Reshaping a nanobody against an ASCH domain-containing protein

A tyrosine on a helix was the most distinctive residue of this site on the target, an ASCH domain-containing protein. It offered a binder a flat ring to lie against, along with a hydroxyl and backbone groups for hydrogen bonds. The surrounding surface held more tyrosines, a loop methionine, arginines and aspartates.

Target sequence: MLTEKPIIEREKPPKRLRFADPLPELVLSGEKNATWRIDDDKNLQIGDILSLQRMDDTEFGRAEVTGIKDTKFGELTEEDKIGHEKFLSDDDMLRTYSDYYNRAVFLDTSLKIVRFELK

Starting nanobody: QVQLQESGGGLVQPGGSLRLSCAASGSVSGKYYFGWYRQPPGKQREWVATISGTGITKYADSVKGRFAISRDNAKNTVYLQMNDLKPEDTAVYYCNAFHEDIESWGQGTQVTVSS

Predicted complex (target, then binder):
Amino acid sequence: MLTEKPIIEREKPPKRLRFADPLPELVLSGEKNATWRIDDDKNLQIGDILSLQRMDDTEFGRAEVTGIKDTKFGELTEEDKIGHEKFLSDDDMLRTYSDYYNRAVFLDTSLKIVRFELK
Amino acid sequence: QVQLQESGGGLVQPGGSLRLSCAASGSVSGKYYFGWYRQPPGKQREWVATISGTGITKYADSVKGRFAISRDNAKNTVYLQMNDLKPEDTAVYYCNAFHEDIESWGQGTQVTVSS
């Protein structure tokens, strides 16, 4: 007796993650494999498939979320910083995220570290 | 997140001009990219133009030579000058602010080109 195994399509629609220059090249080279988000409006979770897009809406790659860590800016470890853009100082980092989110950001502000790997 | 407010849309005849404005709230560093995007009736949103923090501009082929993006950092405002407008330019135009992998969108302004 031959059994027929159904092909189950369980793939979620990809979540869009857009990058300004020069970040697409850093992602493609492997230098960038993390994004730090204060408010994760996309609810990124391990196993999510990402459509990686340029500012002109063209997709430059796909990735899978492989890691999630909740932390605070003042508790970031050196391991946490691997694969993310560097900052000149904590003050530079906090000012940058304050600009990103148009709000005050402090060392005790929570953030989510989202790691991803190119497929 | 940066809040964006578009203005300047409206009804215009073919061959006419409009200037869209996008005011950004808060302190917007010169590191921000700004972009204009449009959604024609019944179609997907498409890219129109971007401007970098240092003033480098890029345009979609369909608007090159007719549209010009500019920014006034002192006013935290981005403009889209649209000349020689055509019926196919009819769309809701959206402003976007982009800083690394974090972005904000405006709510859109309608541009209608009709004779």
């Amino acid at each position: 007796m031959l059994t027929e195994k159904p092909i189950i399509e369980r793939e979620k629609p990809p979540k869009r993650l857009r990058f300004a220059d020069p970040l697409p090249e850093l992602v493609l080279s492997g230098e960038k494999n993390a994004t730090w988000r204060i408010d994760d409006d996309k609810n990124l979770q391990i196993g999510d498939i990402l459509s990686l897009q340029r500012m002109d809406d063209t997709e430059f790659g796909r990735a899978e979320v492989t890691g999630i860590k909740d932390t605070k800016f003042g508790e970031l470890t050196e391991e946490d910083k691997i694969g993310h853009e560097k900052f000149l100082s904590d003050d530079d980092m906090l000012r940058t995220y304050s600009d990103y989110y148009n709000r005050a950001v402090f060392l005790d502000t929570s953030l989510k570290i989202v790691r991803f790997e190119l497929k | 997140q940066v809040q964006l407010q578009e203005s300047g849309g409206g009804l215009v005849q073919p061959g006419g001009s409009l200037r869209l404005s996008c005011a950004a709230s808060g302190s917007v560093s010169g590191k921000y990219y700004f972009g204009w995007y449009r959604q024609p009736p019944g179609k997907q949103r498409e890219w129109v133009a971007t401007i970098s923090g240092t003033g480098i501009t890029k345009y979609a082929d369909s608007v090159k030579g007719r549209f010009a993006i500019s920014r006034d950092n002192a006013k935290n405002t981005v403009y889209l000058q649209m000349n020689d407008l055509k019926p196919e330019d009819t769309a809701v135009y959206y402003c976007n602010a982009f800083h690394e992998d974090i972005e904000s969108w405006g709510q859109g302004t309608q541009v209608t080109v009709s004779s």

All structures and outcomes here were computed predictions of binding, not measurements. Residues were numbered sequentially along each chain, not by an antibody scheme. Each mutant was built from the best design so far, called the reference, and compared with it.

In the starting model, the nanobody's CDR3 placed H99, E100 and I102 against that helical tyrosine, target Y100. In the same loop, F98 lay on target R18, F19, A20 and M55, and E103 formed a salt bridge with target R18. CDR1 reached both the helix and target M55, while CDR2 and the framework added contacts around target M55, D56 and D57.

H99T+E100P made predicted binding far weaker, and the starting design remained the reference. Both original CDR3 residues had touched target Y100. Binder E100 had also hydrogen-bonded to it, rested on target L23 and paired backbone to backbone with target A20. Proline has no backbone NH and restricts a loop's shape, so it may have disturbed this arrangement, but the mutant could not be placed reliably enough to tell.

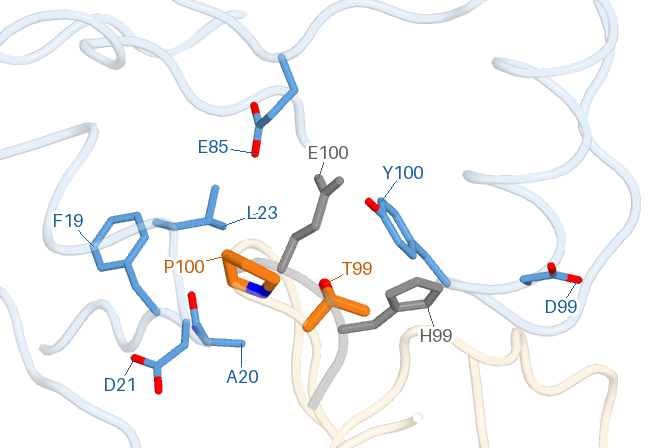
E100P+H99T overlaid on the earlier pose near target A20, L23 and Y100, with old side chains in gray, new ones in orange and target residues in blue. Here and below, any dashes link polar atoms that lie close in one sampled model; the description keeps to bonds found in a majority of the models.

S27H+Y32T+F98E ranked far worse and was dropped. Binder S27 had only grazed target N102, but Y32 had hydrogen-bonded to the backbone of target D99 and Y100, and F98 had covered the patch around target M55. No dependable pose emerged. A carboxylate on that largely nonpolar patch was a plausible cost, though the three changes could not be separated.

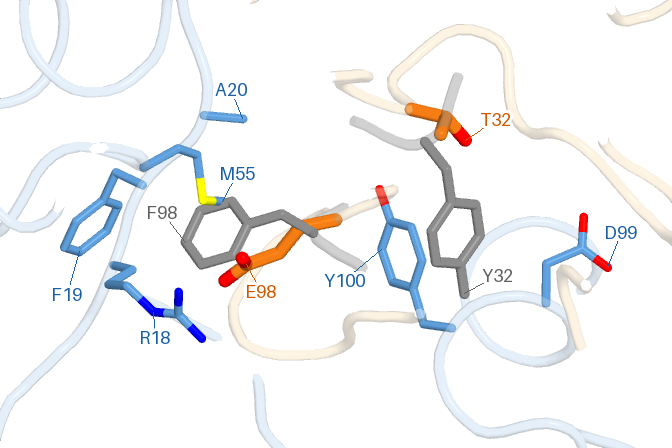
F98E+Y32T with target R18, F19, A20, M55, D99 and Y100.

With D101Y+I102V, computed binding went down, and neither change was kept. In CDR3, D101 had touched target F19 and hydrogen-bonded to target T35, while I102 had leaned on target Y100 and Y101. The mutant replaced a small acid with a bulky ring and shortened its neighbor, but its placement was too uncertain to reveal new contacts.

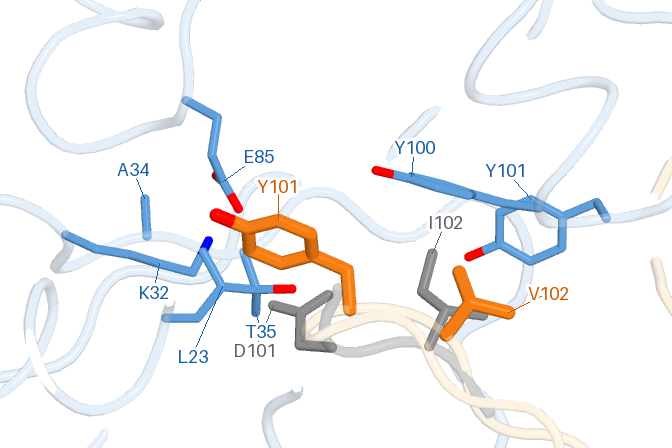
D101Y+I102V overlaid on the earlier pose, with target T35, Y100 and Y101.

Y32W+H99T was predicted to weaken binding greatly, so the reference stayed. Both positions had faced the target helix, binder Y32 bonding to its backbone and binder H99 resting on target Y100. Altering both may have loosened the hold on that helix, although there was no trustworthy pose to confirm it.

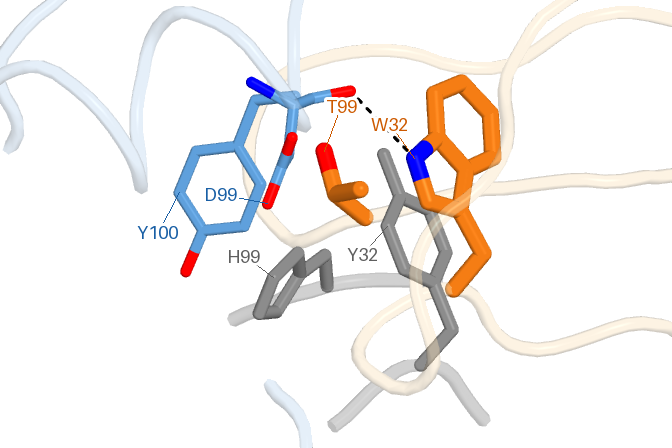
Y32W+H99T beside target D99 and Y100.

Y32W+E100P+D101Y improved predicted binding and became the reference. The nanobody shifted on the target. Its new Y101 gave up the aspartate's bond to target T35, but lay against target F19, R37, Y100 and Y101 and hydrogen-bonded to the backbone of target A20 and Y100. Binder P100 settled on target M55 and Y100, losing the glutamate's hydrogen bonds but also removing a negative charge from beside target E85. Binder W32 lost the tyrosine's backbone bonds and merely brushed target N102.

Elsewhere, framework Y37 traded its bond to the backbone of target M55 for bonds to target R16 and D57, and binder Y33 and W47 left target A20 and D56, respectively. Rings in CDR3 probably suited this tyrosine-rich surface better than acids did. Each change had already appeared in a losing mutant, which suggested that the combination mattered.

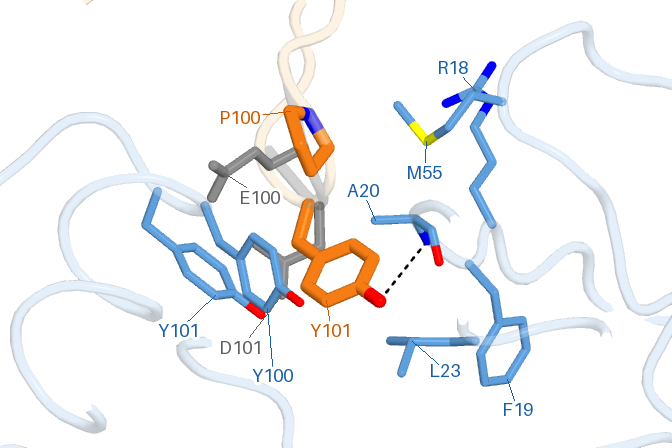
D101Y+E100P with the old binder overlaid on the new pose, near target F19, A20, M55, Y100 and Y101.

H99T alone made predicted binding stronger and was carried forward. The histidine had bonded to the backbone of target D99 and touched target N102. As the pose shifted again, the threonine lay against target Y100 and hydrogen-bonded to its backbone. CDR1 gained contacts too: S29 met target D99, K31 met target Y100, and W32 bonded to the backbone of target D99. Framework contacts with target R16 and P13 were lost.

The smaller side chain may have let both loops settle against the helix. This reference now contained both H99T+E100P and Y32W+H99T, pairs that had ranked far worse in the starting design, so the worth of a change depended on its surroundings.

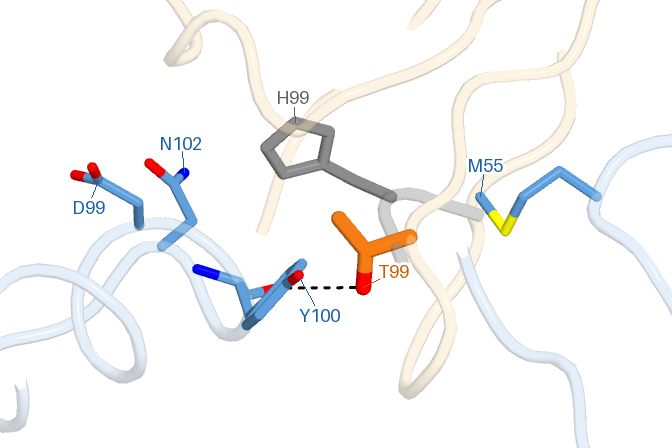
H99T with target M55, D99, Y100 and N102.

F98M+Y101F left predicted binding essentially unchanged and was not adopted. Methionine covered target R18 and M55 as phenylalanine had. Binder F101 kept the contacts with target R37, Y100 and Y101 and added target Y97. Binder Y33 and W47 regained target A20 and D56, while binder K58 lost a salt bridge to target D56. Unless the two changes offset each other, the ring at binder position 101 mattered more than its hydroxyl.

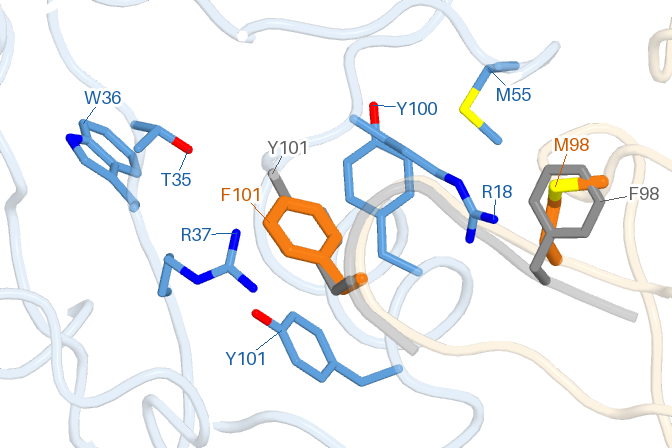
Y101F+F98M with target R18, R37, M55, Y100 and Y101.

T54D+I102V ranked better, and both changes entered the reference. Position 54 in CDR2 had no lasting contact with the target before or after, and binder V102 rested on target Y101 just as isoleucine had. The contacts did not explain the gain, and neither change could be credited alone.

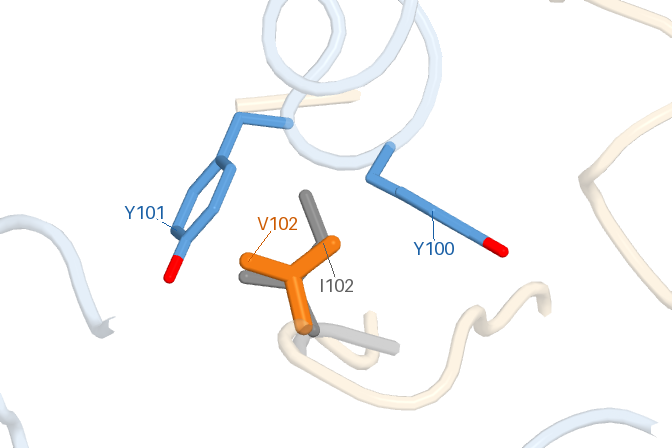
I102V beside target Y100 and Y101.

Y101D sharply reduced predicted binding, so the tyrosine stayed. Its ring had lain against target R37, Y100 and Y101. The aspartate still touched target Y101, hydrogen-bonded to it and bonded through its own backbone to target R37, but it no longer lay against target R37 or Y100. Binder P100 also lost target R18, and new polar links from binder S27 and K31 to target N102 and D99 did not compensate. This single change isolated the value of the tyrosine, whose broad face probably fitted among the target's rings and arginine as a short acid could not.

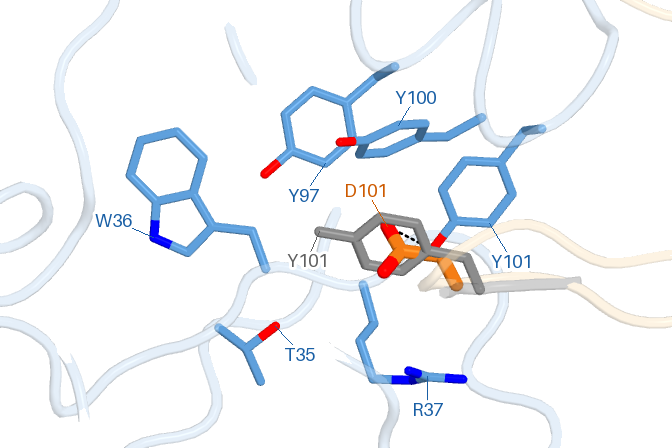
Y101D among target T35, W36, R37, Y97, Y100 and Y101.

After G30R, computed binding was about the same, and the reference was retained. Neither glycine nor arginine at this CDR1 position held a steady contact with the target, which probably explained why so large a change was tolerated.

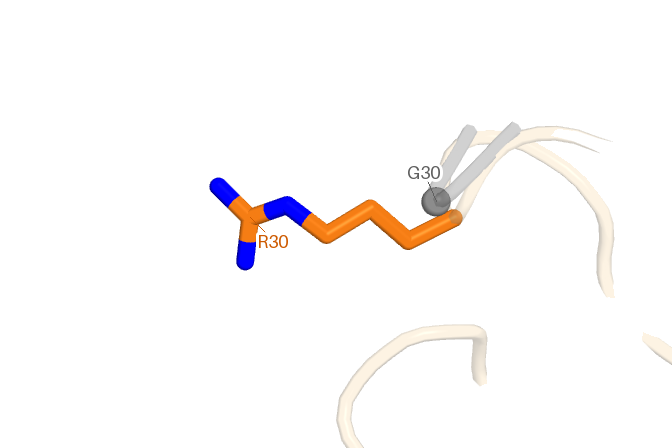
G30R, with no target residue near enough to be drawn.

Predicted binding was weaker for V28I+F98V+Y101F, which was set aside. Binder I28 lost the valine's faint touch on target N102, and V98 scarcely reached target R18 and M55, where phenylalanine had sat firmly. Binder F101 again kept the ring's contacts and added target Y97. Since Y101F had been tolerated alongside F98M, the short valine at position 98 was the likeliest cause, though it was not tested alone.

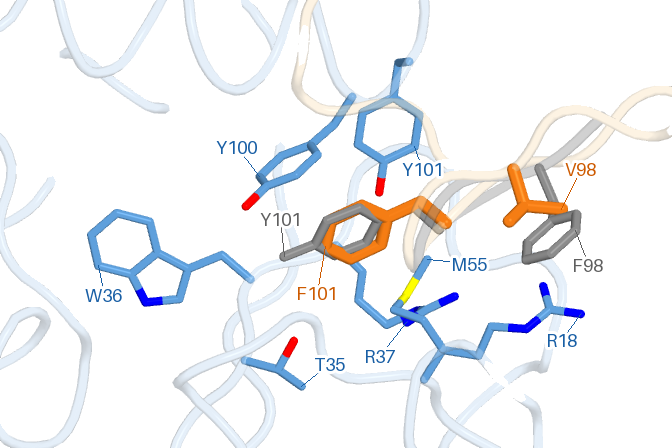
Y101F+F98V with target R18, R37, M55, Y100 and Y101.

W32N+Y101I sent computed binding far down and was discarded. Binder W32 had spread over target Y100 and N102 and bonded to the backbone of target D99, whereas asparagine only hydrogen-bonded to target N102. Nearby, binder K31 lost target Y100, and the backbone of S29 gained a bond to target N102. Binder I101 touched the same target residues as the tyrosine, though presumably less broadly. The loss of either aromatic side chain, or both, could have been responsible.

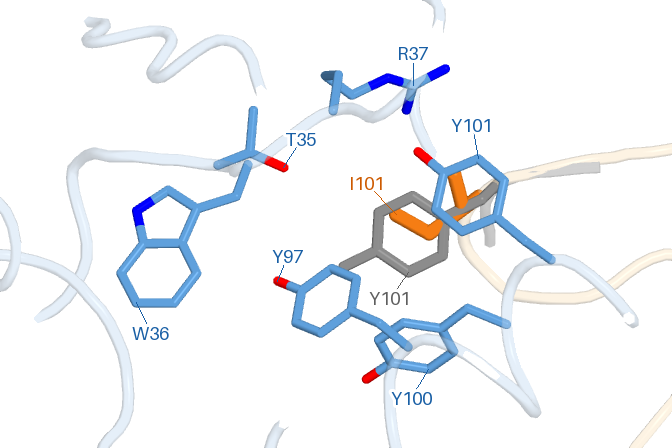
Y101I among target W36, R37, Y97, Y100 and Y101.

S29T was predicted to weaken binding, and serine was kept. Both residues at this CDR1 position rested on target D99, so the contacts offered no explanation. Threonine's extra methyl group may have fitted poorly or altered the loop's preferred shape.

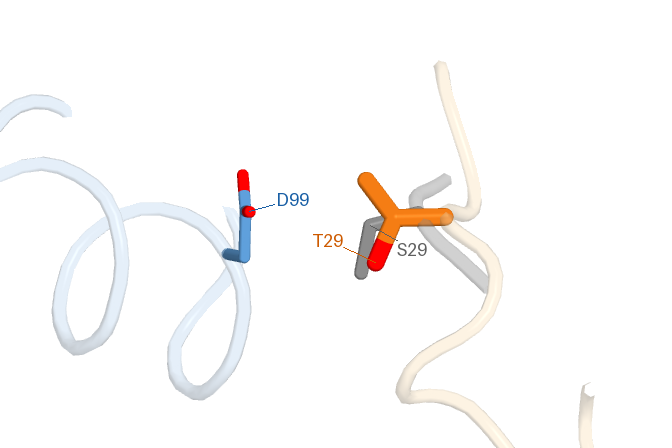
S29T beside target D99.

G30R+F34M ranked about level with the reference and did not replace it. Neither CDR1 position engaged the target steadily, with old or new side chains, in keeping with the neutral result for G30R alone.

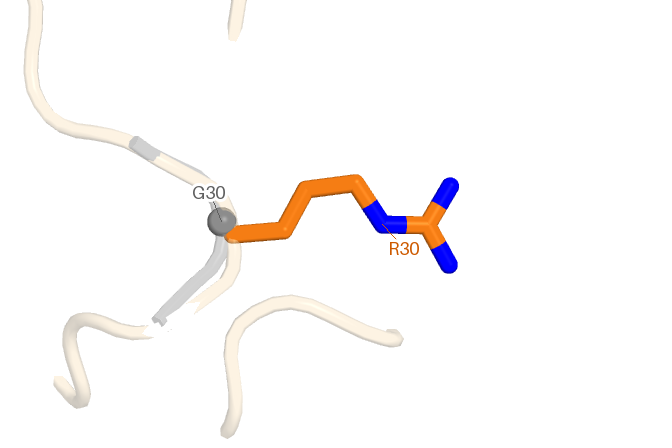
G30R, shown without target residues because none lay close enough.

K31R+P100A+Y101K greatly reduced predicted binding, and none of the changes was kept. Binder K31 had stretched along target T96, D99 and Y100, while arginine made just a salt bridge to target D99. Binder A100 held target M55 and Y100 but lost the proline's contact with target R18. Binder K101 still touched target Y100 and Y101 and formed hydrogen bonds with target T35, W36 and R37, yet it brought a positive charge close to that arginine. Repulsion and lost packing may together have outweighed the new polar bonds.

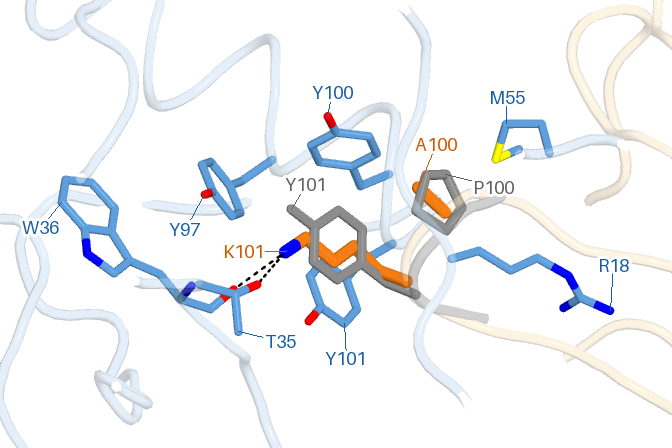
Y101K+P100A with target R18, T35, W36, M55, Y100 and Y101.

S29I ranked worse, leaving the reference in place. Isoleucine failed to maintain the serine's contact with target D99. Together with S29T, this suggested that a larger, beta-branched side chain suited the position poorly, with or without a hydroxyl.

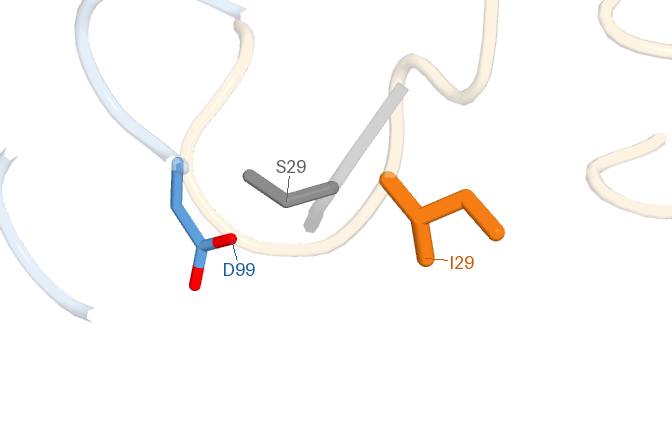
S29I near target D99.

For S29V+Y101W+E103S, predicted binding was far weaker, and the mutant was rejected. It had no reliable pose, so only the old contacts offered clues. The changes put another beta-branched residue where serine had met target D99, enlarged the ring that had fitted against target R37, Y100 and Y101, and removed the acid paired with target R18. Any of these could have contributed.

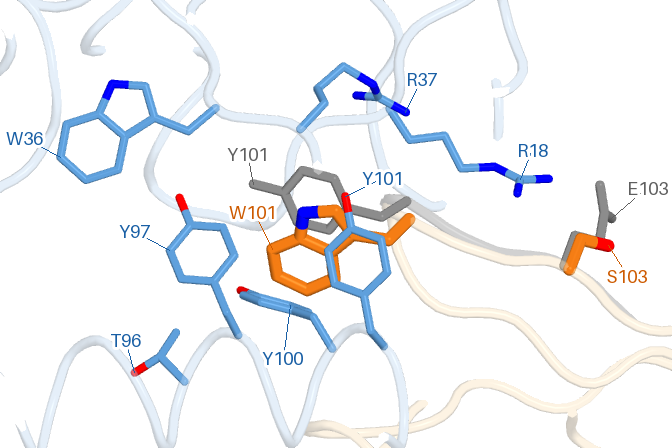
Y101W+E103S overlaid on the earlier pose, with target R18, R37, Y100 and Y101.

The best design overall was Y32W+T54D+H99T+E100P+D101Y+I102V. It ranked far better than the start in predicted binding, and its interface was modelled with confidence.

Its sequence: QVQLQESGGGLVQPGGSLRLSCAASGSVSGKWYFGWYRQPPGKQREWVATISGDGITKYADSVKGRFAISRDNAKNTVYLQMNDLKPEDTAVYYCNAFTPYVESWGQGTQVTVSS

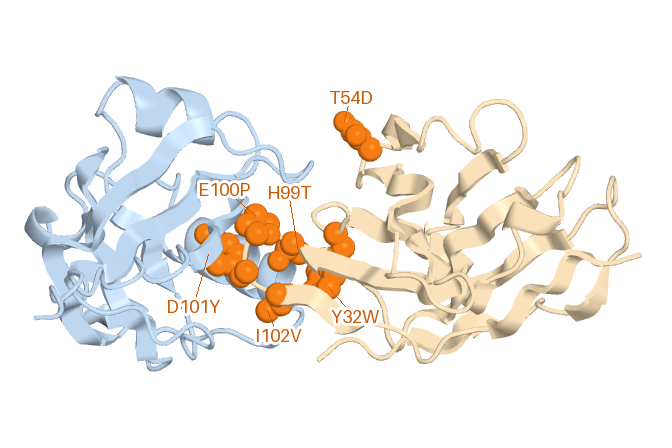
The whole final complex, with the target in pale blue, the binder in pale orange and side chains that differ from the start as orange spheres.

The predictions favored a binder that surrounded target Y100 with both CDR1 and CDR3. The clearest preferences were at binder position 101, for a tyrosine (or perhaps a phenylalanine) against target R37, Y100 and Y101, and at binder position 99, for a threonine bonded to the helix backbone once the neighboring changes were in place. In CDR1 they favored a small serine at 29 beside target D99. Binder K31, W32, P100 and V102 completed the packing along the helix, though they were tested only in combinations. Over target R18 and M55, binder position 98 appeared to need a nonpolar side chain with the reach of phenylalanine or methionine, and the best model also held salt bridges from binder E103 to target R18 and from binder K58 to target D56.

The predictions disfavored aspartate at binder position 101 and beta-branched residues at 29. Less certainly, they argued against lysine, isoleucine or tryptophan at 101, a short or acidic residue at 98, and a small polar residue at 32. Changes at binder positions 30 and 34 brought no predicted gain, and extra hydrogen bonds or salt bridges did not rescue mutants that gave up packing around the target's tyrosines.